The target, a CoA binding domain protein from Bacillota: MTIQQALDQKVWAVIGATDKTEKFGYKIYKCLKDHGYEVYPVNPNVAEVDGDKCYSSLSALPVVPAVVDFVVPESAGLAALDECKELGISTVWLQPGADKPSVVEKAHALNLHVIQDCVLVQLP

The starting antibody Fv, with its heavy and light variable domains: VH: QVQLVQSGAEVKKPGASVKVSCKAFGYTFDRRIFHWVRQAPGQGLEWVGWIAVNESNTKYAQKFQGRVTMTRDTSISTAYMELSRLRSDDTAVYYCARREDRKPGEITIVWGQGTMVTVSS VL: DIQMTQSPSSVSASVGDRVTIACRASQDISYELNWYQQRPGKAPQLLIYAADKLQSGVPSRFSGSGSGTDFTLTINSLQPEDFATYYCQQGYSPPWTFGGGTKLEIK

The two are predicted to dock like this:
């Protein structure tokens, strides 16, 4: 799957979205939302992001997202990959800093489509 | 706003199958999850399973595994639940439900009206 | 599966009373706890989502609290229409699981 093929998908989730507007997780979420994506924020420690209900996990979502954007540390990313596989999510987008070699290798071992890029660069 | 309309009541004998339909008005048929929940007379709520994208994107409660099949037809915005090898303890009202959660104040869980399935000899 | 333990199973109360219903999850479910009201012969109706968020159109006498494993629903100044059965439900991960219910009866 190419970067453009992933960007053509309508339904996204952002793991590591946050209500702290200076944080990367906020900026990624807001960028996708402002570009018209149906994007869902996921963070177990945050109840709302940009006025939208935040979800504690991928399993709590009302949809199965086509693409999951990772803005989390290595350990949270590794756990979320198992959840992606369980839910039938096939494409993961690893932001800079969320793309540690262990995360990338596990995603490939689970037969997930892996994108290593920044949404802010791709969607100015 | 979304409305879920279910098929009518059914009376079945033990060993038969039943297929309940749930038509969604406003269903986008993209990646949304439909839940099925049942309630035996005088008892609590019991989750049966869910379907999202297609028949390969389903999850069933373990007690129903092997007896339940969930399908959908996006051309008519309809989800289905089929339960086979019916027993008397499958007598219940079967509900479909869908979450519409994106914003505070816009959060809802829409339930169908329920379909009574009676299994008796 | 995440087990939801709800107490009490029934309560008798008078109009104007305050009632508290408890719900405990067998594991941490963060804030993904819903409360429903069900009247006889009707589908359940959402009252509270995300542990403490009031669904639109629900009277302010209903409130929810808690996170992690321990949650409560409080009904202040009971009204005649509040006599129904109440269920908690975790939305953290499938399968959705429900508490056993609390039947609230007028006395």
């Amino acid at each position: 799957m190419t970067i453009q093929q992933a960007l053509d998908q309508k339904v996204w989730a952002v793991i590591g979205a946050t209500d702290k507007t200076e944080k990367f997780g906020y900026k990624i979420y807001k960028c996708l939302k402002d570009h018209g994506y149906e994007v869902y924020p996921v963070n177990p420690n945050v109840a709302e992001v940009d006025g939208d209900k935040c979800y504690s996990s991928l399993s709590a979502l009302p949809v199965v997202p086509a693409v999951v954007d990772f803005v989390v540390p290595e350990s949270a990313g590794l756990a979320a990959l198992d959840e992606c596989k369980e839910l039938g999510i096939s494409t993961v987008w690893l932001q800079p800093g969320a793309d540690k070699p262990s995360v990338v290798e596990k995603a490939h071992a689970l037969n997930l489509h892996v994108i290593q890029d920044c949404v802010l660069v791709q969607l100015p | 706003q979304v409305q879920l309309v279910q098929s009518g009541a059914e009376v079945k004998k033990p060993g038969a199958s039943v297929k309940v339909s749930c038509k969604a008005f406003g269903y986008t048929f993209d990646r949304r999850i439909f839940h099925w929940v049942r309630q035996a007379p005088g008892q609590g709520l019991e989750w049966v399973g869910w379907i999202a994208v297609n028949e390969s994107n389903t999850k069933y409660a373990q007690k129903f595994q092997g007896r339940v099949t969930m399908t959908r037809d996006t051309s008519i915005s309809t989800a289905y639940m089929e339960l086979s090898r019916l027993r008397s303890d499958d007598t219940a009202v079967y509900y479909c439900a869908r979450r519409e959660d994106r914003k505070p104040g816009e959060i809802t869980i829409v339930w169908g009206q329920g379909t009574m399935v009676t299994v008796s000899s | 599966d995440i087990q939801m333990t709800q107490s009490p199973s029934s309560v008798s109360a008078s109009v104007g009373d305050r009632v508290t219903i408890a719900c405990r999850a067998s594991q941490d479910i963060s804030y993904e706890l819903n409360w429903y009201q069900q009247r006889p012969g009707k589908a359940p109706q959402l009252l509270i989502y995300a542990a403490d968020k009031l669904q639109s159109g629900v009277p302010s006498r209903f409130s929810g609290s808690g996170s992690g494993t321990d949650f409560t629903l409080t009904i202040n100044s009971l009204q005649p229409e509040d006599f129904a059965t109440y269920y908690c439900q975790q939305g953290y991960s499938p399968p959705w699981t429900f508490g056993g219910g609390t039947k609230l009866e007028i006395k």

The site consisted mostly of target loops. The heavy chain covered the nonpolar stretch Pro62–Val64 and reached Glu38 and Tyr40, while the light chain lay along Asn43–Ala47 and Lys53–Ala60. Antibody residues are labelled heavy or light, and all others are the target's; numbering runs sequentially along each chain. Every structure and binding outcome here was predicted by computation, and none came from an assay. Each variant was made from the template, the best design up to that point.

The first variant combined heavy Arg99→Lys with light Tyr92→Gly. The arginine had touched Pro62 and hydrogen-bonded to the Ala60 backbone, close to the like charge of Lys53; the tyrosine had rested against Ser56. Predicted affinity rose, and both mutations entered the template. Heavy Lys99 kept the Ala60 and Pro62 contacts without crowding Lys53, and light Gly92 retained a main-chain bond to Ser57. Less repulsion, less bulk, or both may have helped.

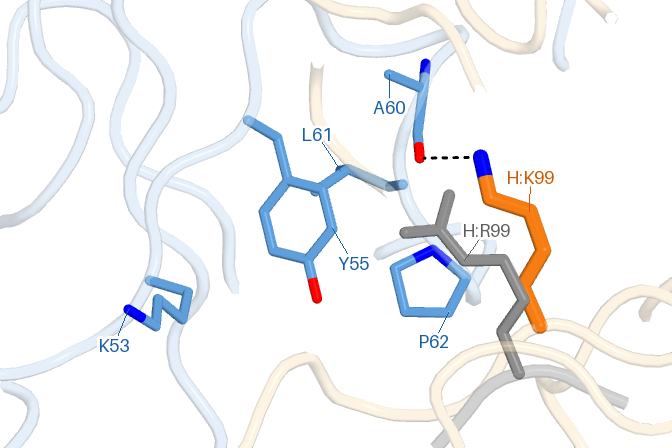
Heavy Arg99→Lys near target Lys53, Ala60 and Pro62, with the old side chain gray, the new one orange and target residues blue. Here and below, any dashes link polar atoms that lie close in one sampled model; a bond that most other predictions lack is treated as absent in the text.

Heavy Arg32→Ile was paired with heavy Lys99→Glu. The arginine had formed a salt bridge with Glu38, bonded to Tyr40 and touched Val63, while the lysine had met Ala60 and Pro62. Computed binding went down sharply, and the complex could not be modelled reliably. Neither new side chain can donate a hydrogen bond, so polar contacts were probably forfeited at both positions.

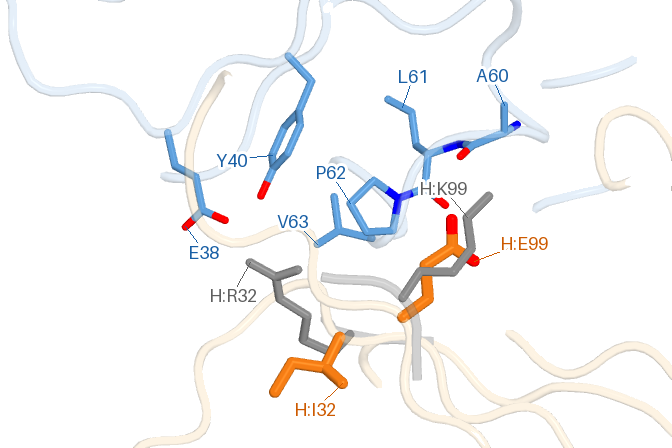
Heavy Arg32→Ile and Lys99→Glu, laid onto the template's pose beside target Glu38, Tyr40, Ala60 and Pro62.

Heavy Ile33→Tyr and light Glu32→Asp altered residues that had lain against Pro62–Val64 and against Ser56 and Ala60, respectively. The pair was predicted to be very harmful. The tyrosine reached further, to Leu58, Leu61 and Leu87. The aspartate formed a salt bridge with Lys53 but lost Ala60 and the Ser56 backbone, and its neighbours released Asn43 and Pro44. A loosened light-chain loop may have outweighed the added contacts.

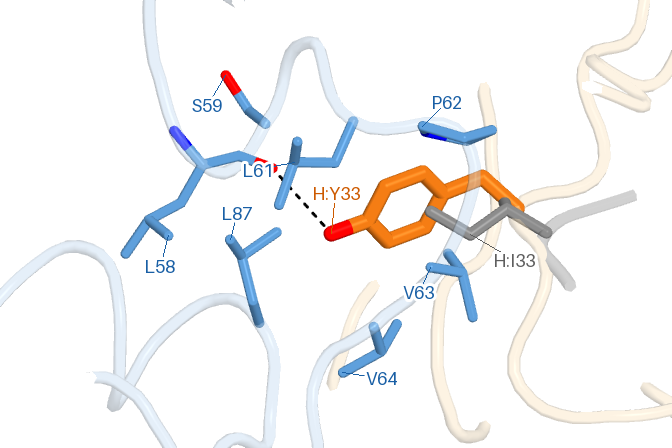
Heavy Ile33→Tyr among target Leu58, Leu61, Pro62, Val64 and Leu87.

Heavy Glu100→Asp came with light Gly91→Arg. The glutamate had only grazed Tyr55 and Pro62, and the glycine Ser59 and Ala60. Predicted affinity fell steeply, with no dependable placement of the antibody. Such faint original contacts did not explain the loss, although an arginine may not have fitted in a glycine's space.

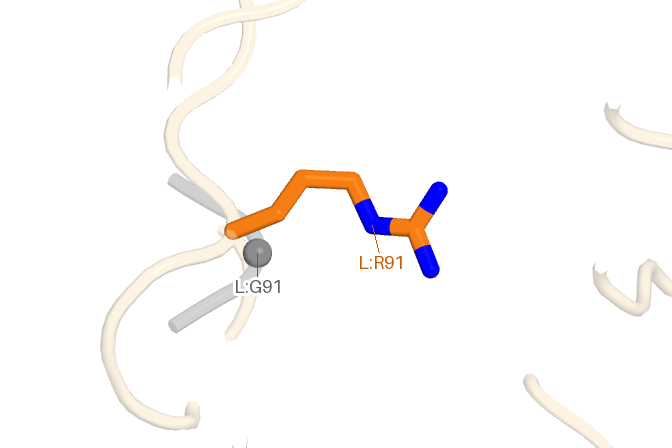
Light Gly91→Arg, with no target residue near enough to be drawn.

The next variant carried heavy Arg102→Gly and light Gly92→Tyr. In the template, the arginine had lain along Lys53 and Tyr55 and bonded to the Cys54 backbone, while the glycine had bonded to Ser57. Computed binding went down. Heavy Gly102 made no lasting contact, and the added flexibility may have unsettled its loop. Light Tyr92 kept the Ser57 bond and leaned against that residue.

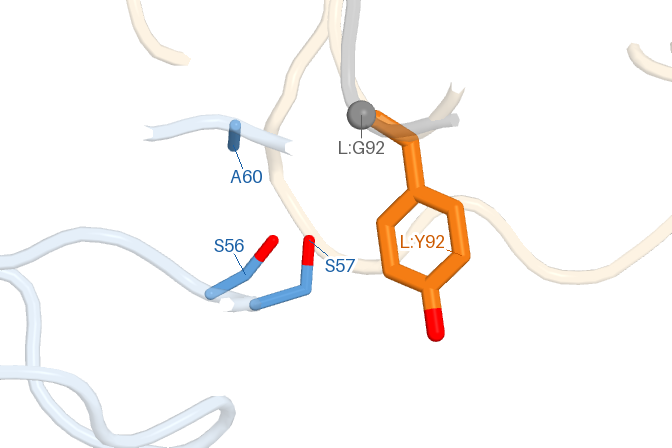
Light Gly92→Tyr beside target Ser56, Ser57 and Ala60.

Heavy Arg31→Tyr was tried with heavy Asn57→Asp. The arginine had touched Val11 and Ala66 and bonded to the Val64 backbone; the asparagine had bonded to the Leu87 backbone. A large fall in predicted affinity followed, and the binding geometry became uncertain. Backbone carbonyls need hydrogen-bond donors, which the aspartate side chain lacks and the tyrosine may have placed poorly.

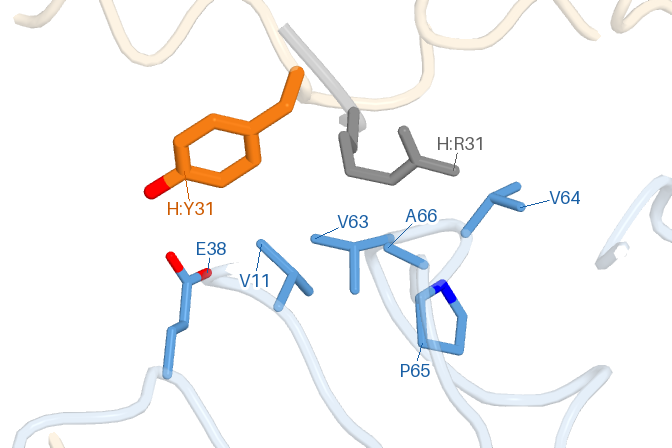
Heavy Arg31→Tyr, superimposed on the template's pose near target Val11, Val64 and Ala66.

Heavy Arg32→Leu and light Gly92→Gln replaced the partner of Glu38 and Tyr40 and the glycine at Ser57. Together they were predicted to be severely harmful, and no trustworthy complex emerged. Leucine, like isoleucine, offers nothing to a carboxylate or a hydroxyl, a plausible cause that could not be separated from the glutamine's effect.

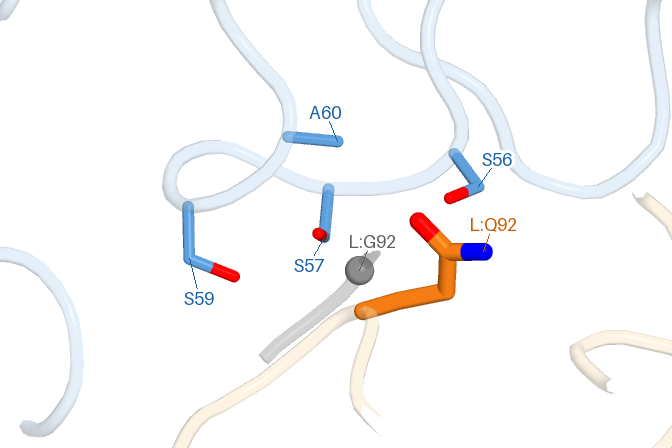
Light Gly92→Gln near target Ser56, Ser57, Ser59 and Ala60.

The same positions, facing Glu38 and Tyr40 on one side and Ser57 on the other, then received heavy Arg32→Tyr and light Gly92→Tyr. Computed binding dropped far below the template's. Heavy Tyr32 touched Pro62 and Val63 but made neither of the arginine's polar contacts, and light Tyr92 met Ser56 and Ser57. Heavy Arg31 took over the Glu38 salt bridge, apparently at the cost of its side-chain hold on Val64 and Ala66.

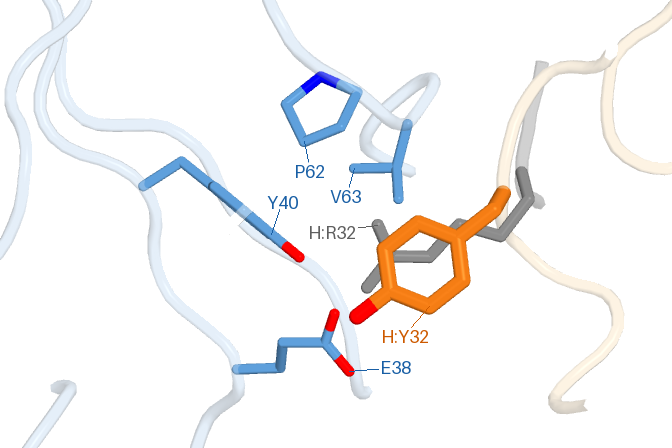
Heavy Arg32→Tyr with target Glu38, Tyr40, Pro62 and Val63.

Heavy Asp30→Thr, at a position without persistent target contact, was combined with light Gly92→Tyr beside Ser57. Predicted affinity fell greatly. The threonine also stayed clear of the target, while the tyrosine settled against Ser56, and light Ser30 and Tyr31 lost their hold on Asn43–Pro44. This suggested that the ring disturbed the adjacent loop, though an indirect effect of the threonine remained possible.

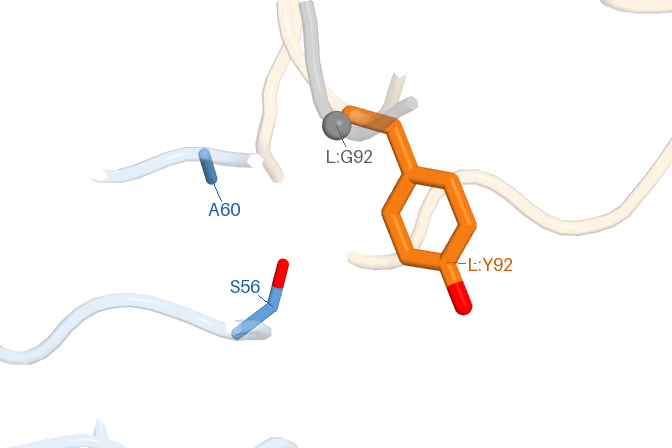
Light Gly92→Tyr next to target Ser56 and Ala60.

Heavy Arg31→Glu reversed the charge of the residue contacting Val11, Val64 and Ala66, and light Tyr49→Ala trimmed a framework residue that had brushed Lys53. The combination was predicted to be harmful. The glutamate exchanged those contacts for Val63 and sat near Glu38, where repulsion was likely. The alanine made no stable contact, and the light chain again released Asn43 and Pro44.

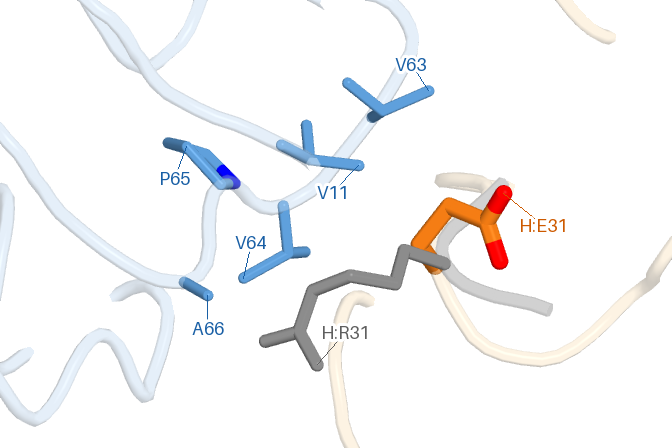
Heavy Arg31→Glu near target Val11, Val63, Val64 and Ala66.

Heavy Arg102→Gly, at the contact with Lys53–Tyr55, was next joined by light Tyr31→Phe. The tyrosine had nestled between target loops, bonding to the backbones of Asn43, Val46, Tyr55 and Ser56. Computed binding declined. Phenylalanine occupied the same niche without those bonds, and the glycine again lost touch with the target. Either the missing hydroxyl or the missing arginine could have been responsible.

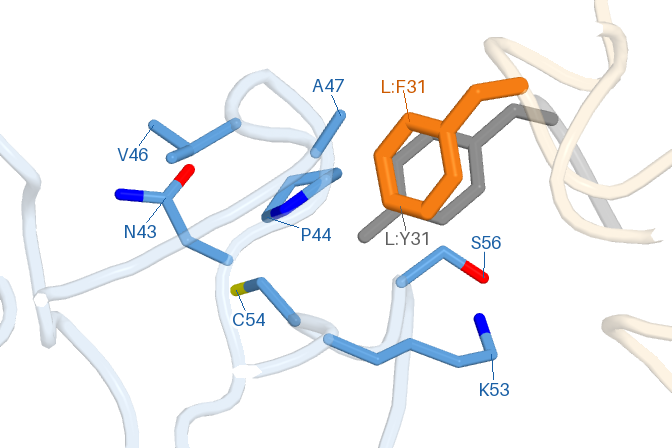
Light Tyr31→Phe among target Asn43, Pro44, Val46, Cys54 and Ser56.

Heavy Ile33→Tyr and heavy Lys99→Phe changed two residues around Pro62. The isoleucine had also touched Val63 and Val64, and the lysine had bonded to the Ala60 backbone. Predicted affinity rose, and this variant became the template. Heavy Tyr33 preserved the isoleucine's contacts, including the main-chain bond to Pro62, whereas heavy Phe99 only skimmed Pro62. Heavy Arg31 and Asn57 closed in on Val64, and heavy Ile107 on Lys53. The gain may have reflected a snugger overall fit, but neither mutation could be credited alone.

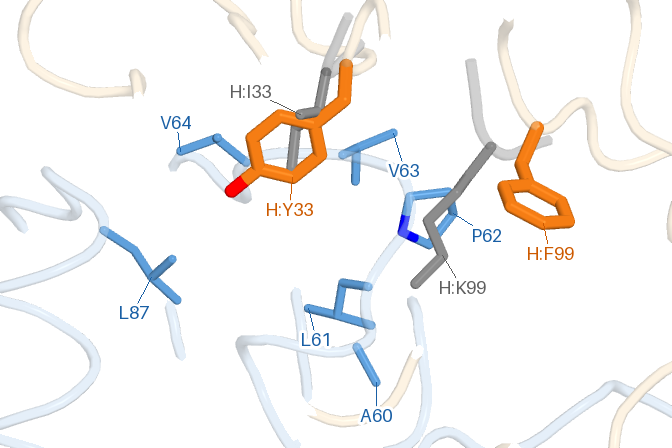
Heavy Ile33→Tyr and Lys99→Phe around target Ala60, Pro62, Val63 and Val64.

Heavy Phe29→Tyr was introduced with light Glu32→Tyr. The phenylalanine had rested against Glu38; the glutamate had touched Ser56 and Ala60 and, in this template, formed a salt bridge with Lys53. Computed binding went down steeply, leaving no well-defined complex. A bulky neutral ring in place of the acid seemed the likelier cause, although the added heavy-chain hydroxyl was not tested separately.

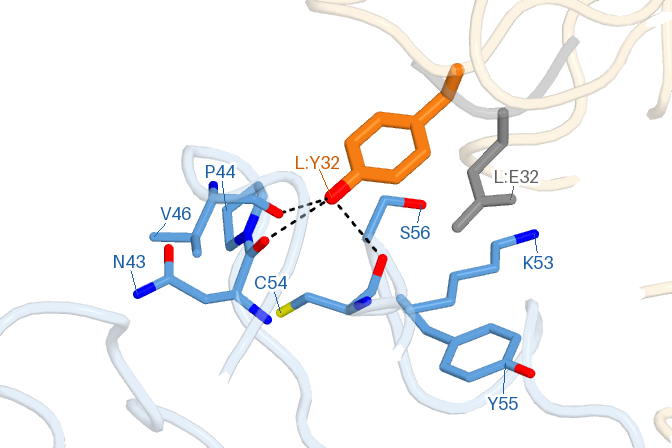
Light Glu32→Tyr near target Lys53, Tyr55 and Ser56.

Heavy Tyr33→Ile, over Pro62–Val64, and light Gly92→Tyr, at Ser57, restored two starting residues. The pair was predicted to be strongly harmful. Isoleucine kept the same partners, but heavy Arg31 and Asn57 fitted less closely around Val64. Light Tyr92 touched Ser56 and lost the Ser57 bond, so changes on both chains may have contributed.

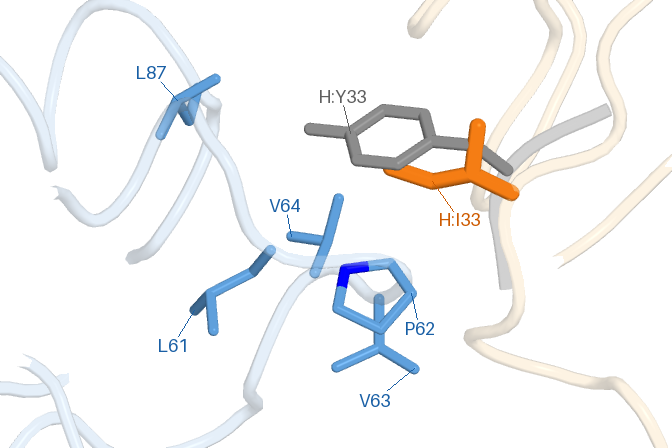
Heavy Tyr33→Ile beside target Pro62, Val63 and Val64.

Light Ser30→Trp and light Glu32→Arg lay in one loop, where the serine had bonded to the Pro44 backbone and the glutamate had paired with Lys53. Predicted affinity fell by a wide margin, and the antibody could not be positioned with any certainty. Arginine would have set a positive charge against Lys53, and tryptophan may have been too large beside Pro44.

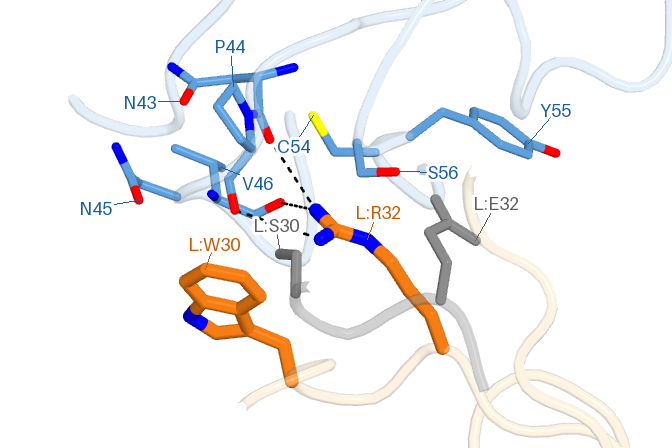
Light Ser30→Trp and Glu32→Arg with target Asn43, Pro44, Tyr55 and Ser56.

Heavy Asn57→Val replaced a residue that had touched Val64 and bonded to the Leu87 backbone, while light Gly92→Tyr replaced the one bonded to Ser57. Computed binding was much reduced. The valine touched Leu87 and the tyrosine Ser56, but both hydrogen bonds disappeared, as did those from heavy Tyr33 to Pro62 and from light Ser30 to Pro44. A salt bridge gained between heavy Lys59 and target Glu86 apparently could not compensate.

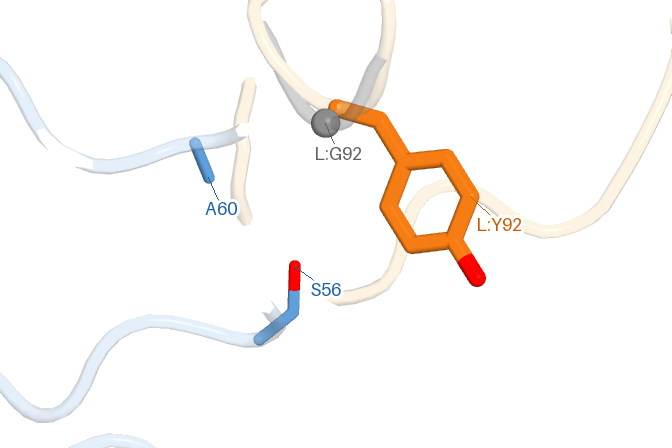
Light Gly92→Tyr alongside target Ser56 and Ala60.

The best design carried heavy Ile33→Tyr, heavy Arg99→Phe (by way of lysine) and light Tyr92→Gly, and its predicted affinity was far above that of the start. Its sequence was: VH: QVQLVQSGAEVKKPGASVKVSCKAFGYTFDRRYFHWVRQAPGQGLEWVGWIAVNESNTKYAQKFQGRVTMTRDTSISTAYMELSRLRSDDTAVYYCARFEDRKPGEITIVWGQGTMVTVSS VL: DIQMTQSPSSVSASVGDRVTIACRASQDISYELNWYQQRPGKAPQLLIYAADKLQSGVPSRFSGSGSGTDFTLTINSLQPEDFATYYCQQGGSPPWTFGGGTKLEIK

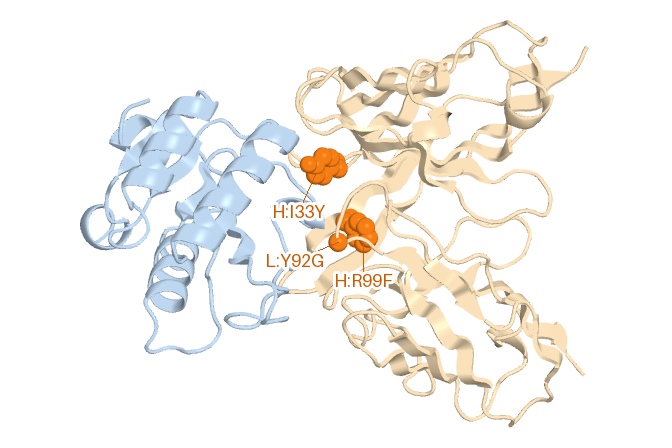
The final complex, with the target pale blue, the antibody pale orange and the side chains that differ from the start as orange spheres.

For this target, the predictions favored a binder that enclosed Pro62–Val64 while supplying hydrogen bonds to exposed loop backbone. On the heavy chain, that meant arginine at 31 for the Val64 and Pro65 backbone, arginine at 32 for Glu38 and Tyr40, and a donor such as asparagine at 57 for Leu87. Heavy Tyr33 and Phe99 were favored as a pair around Pro62. On the light chain, the preferred residues were tyrosine at 31, offering both ring and hydroxyl between the target loops, glutamate at 32 for Lys53 and Ser56, and glycine at 92 beside Ser57.

The predictions argued against like charges near Glu38 or Lys53, against giving up the polar groups at those anchoring positions or the side chain of heavy Arg102, and against bulk at light 91 and 92. Because every variant carried two mutations, these preferences were inferred from combinations and were not established residue by residue.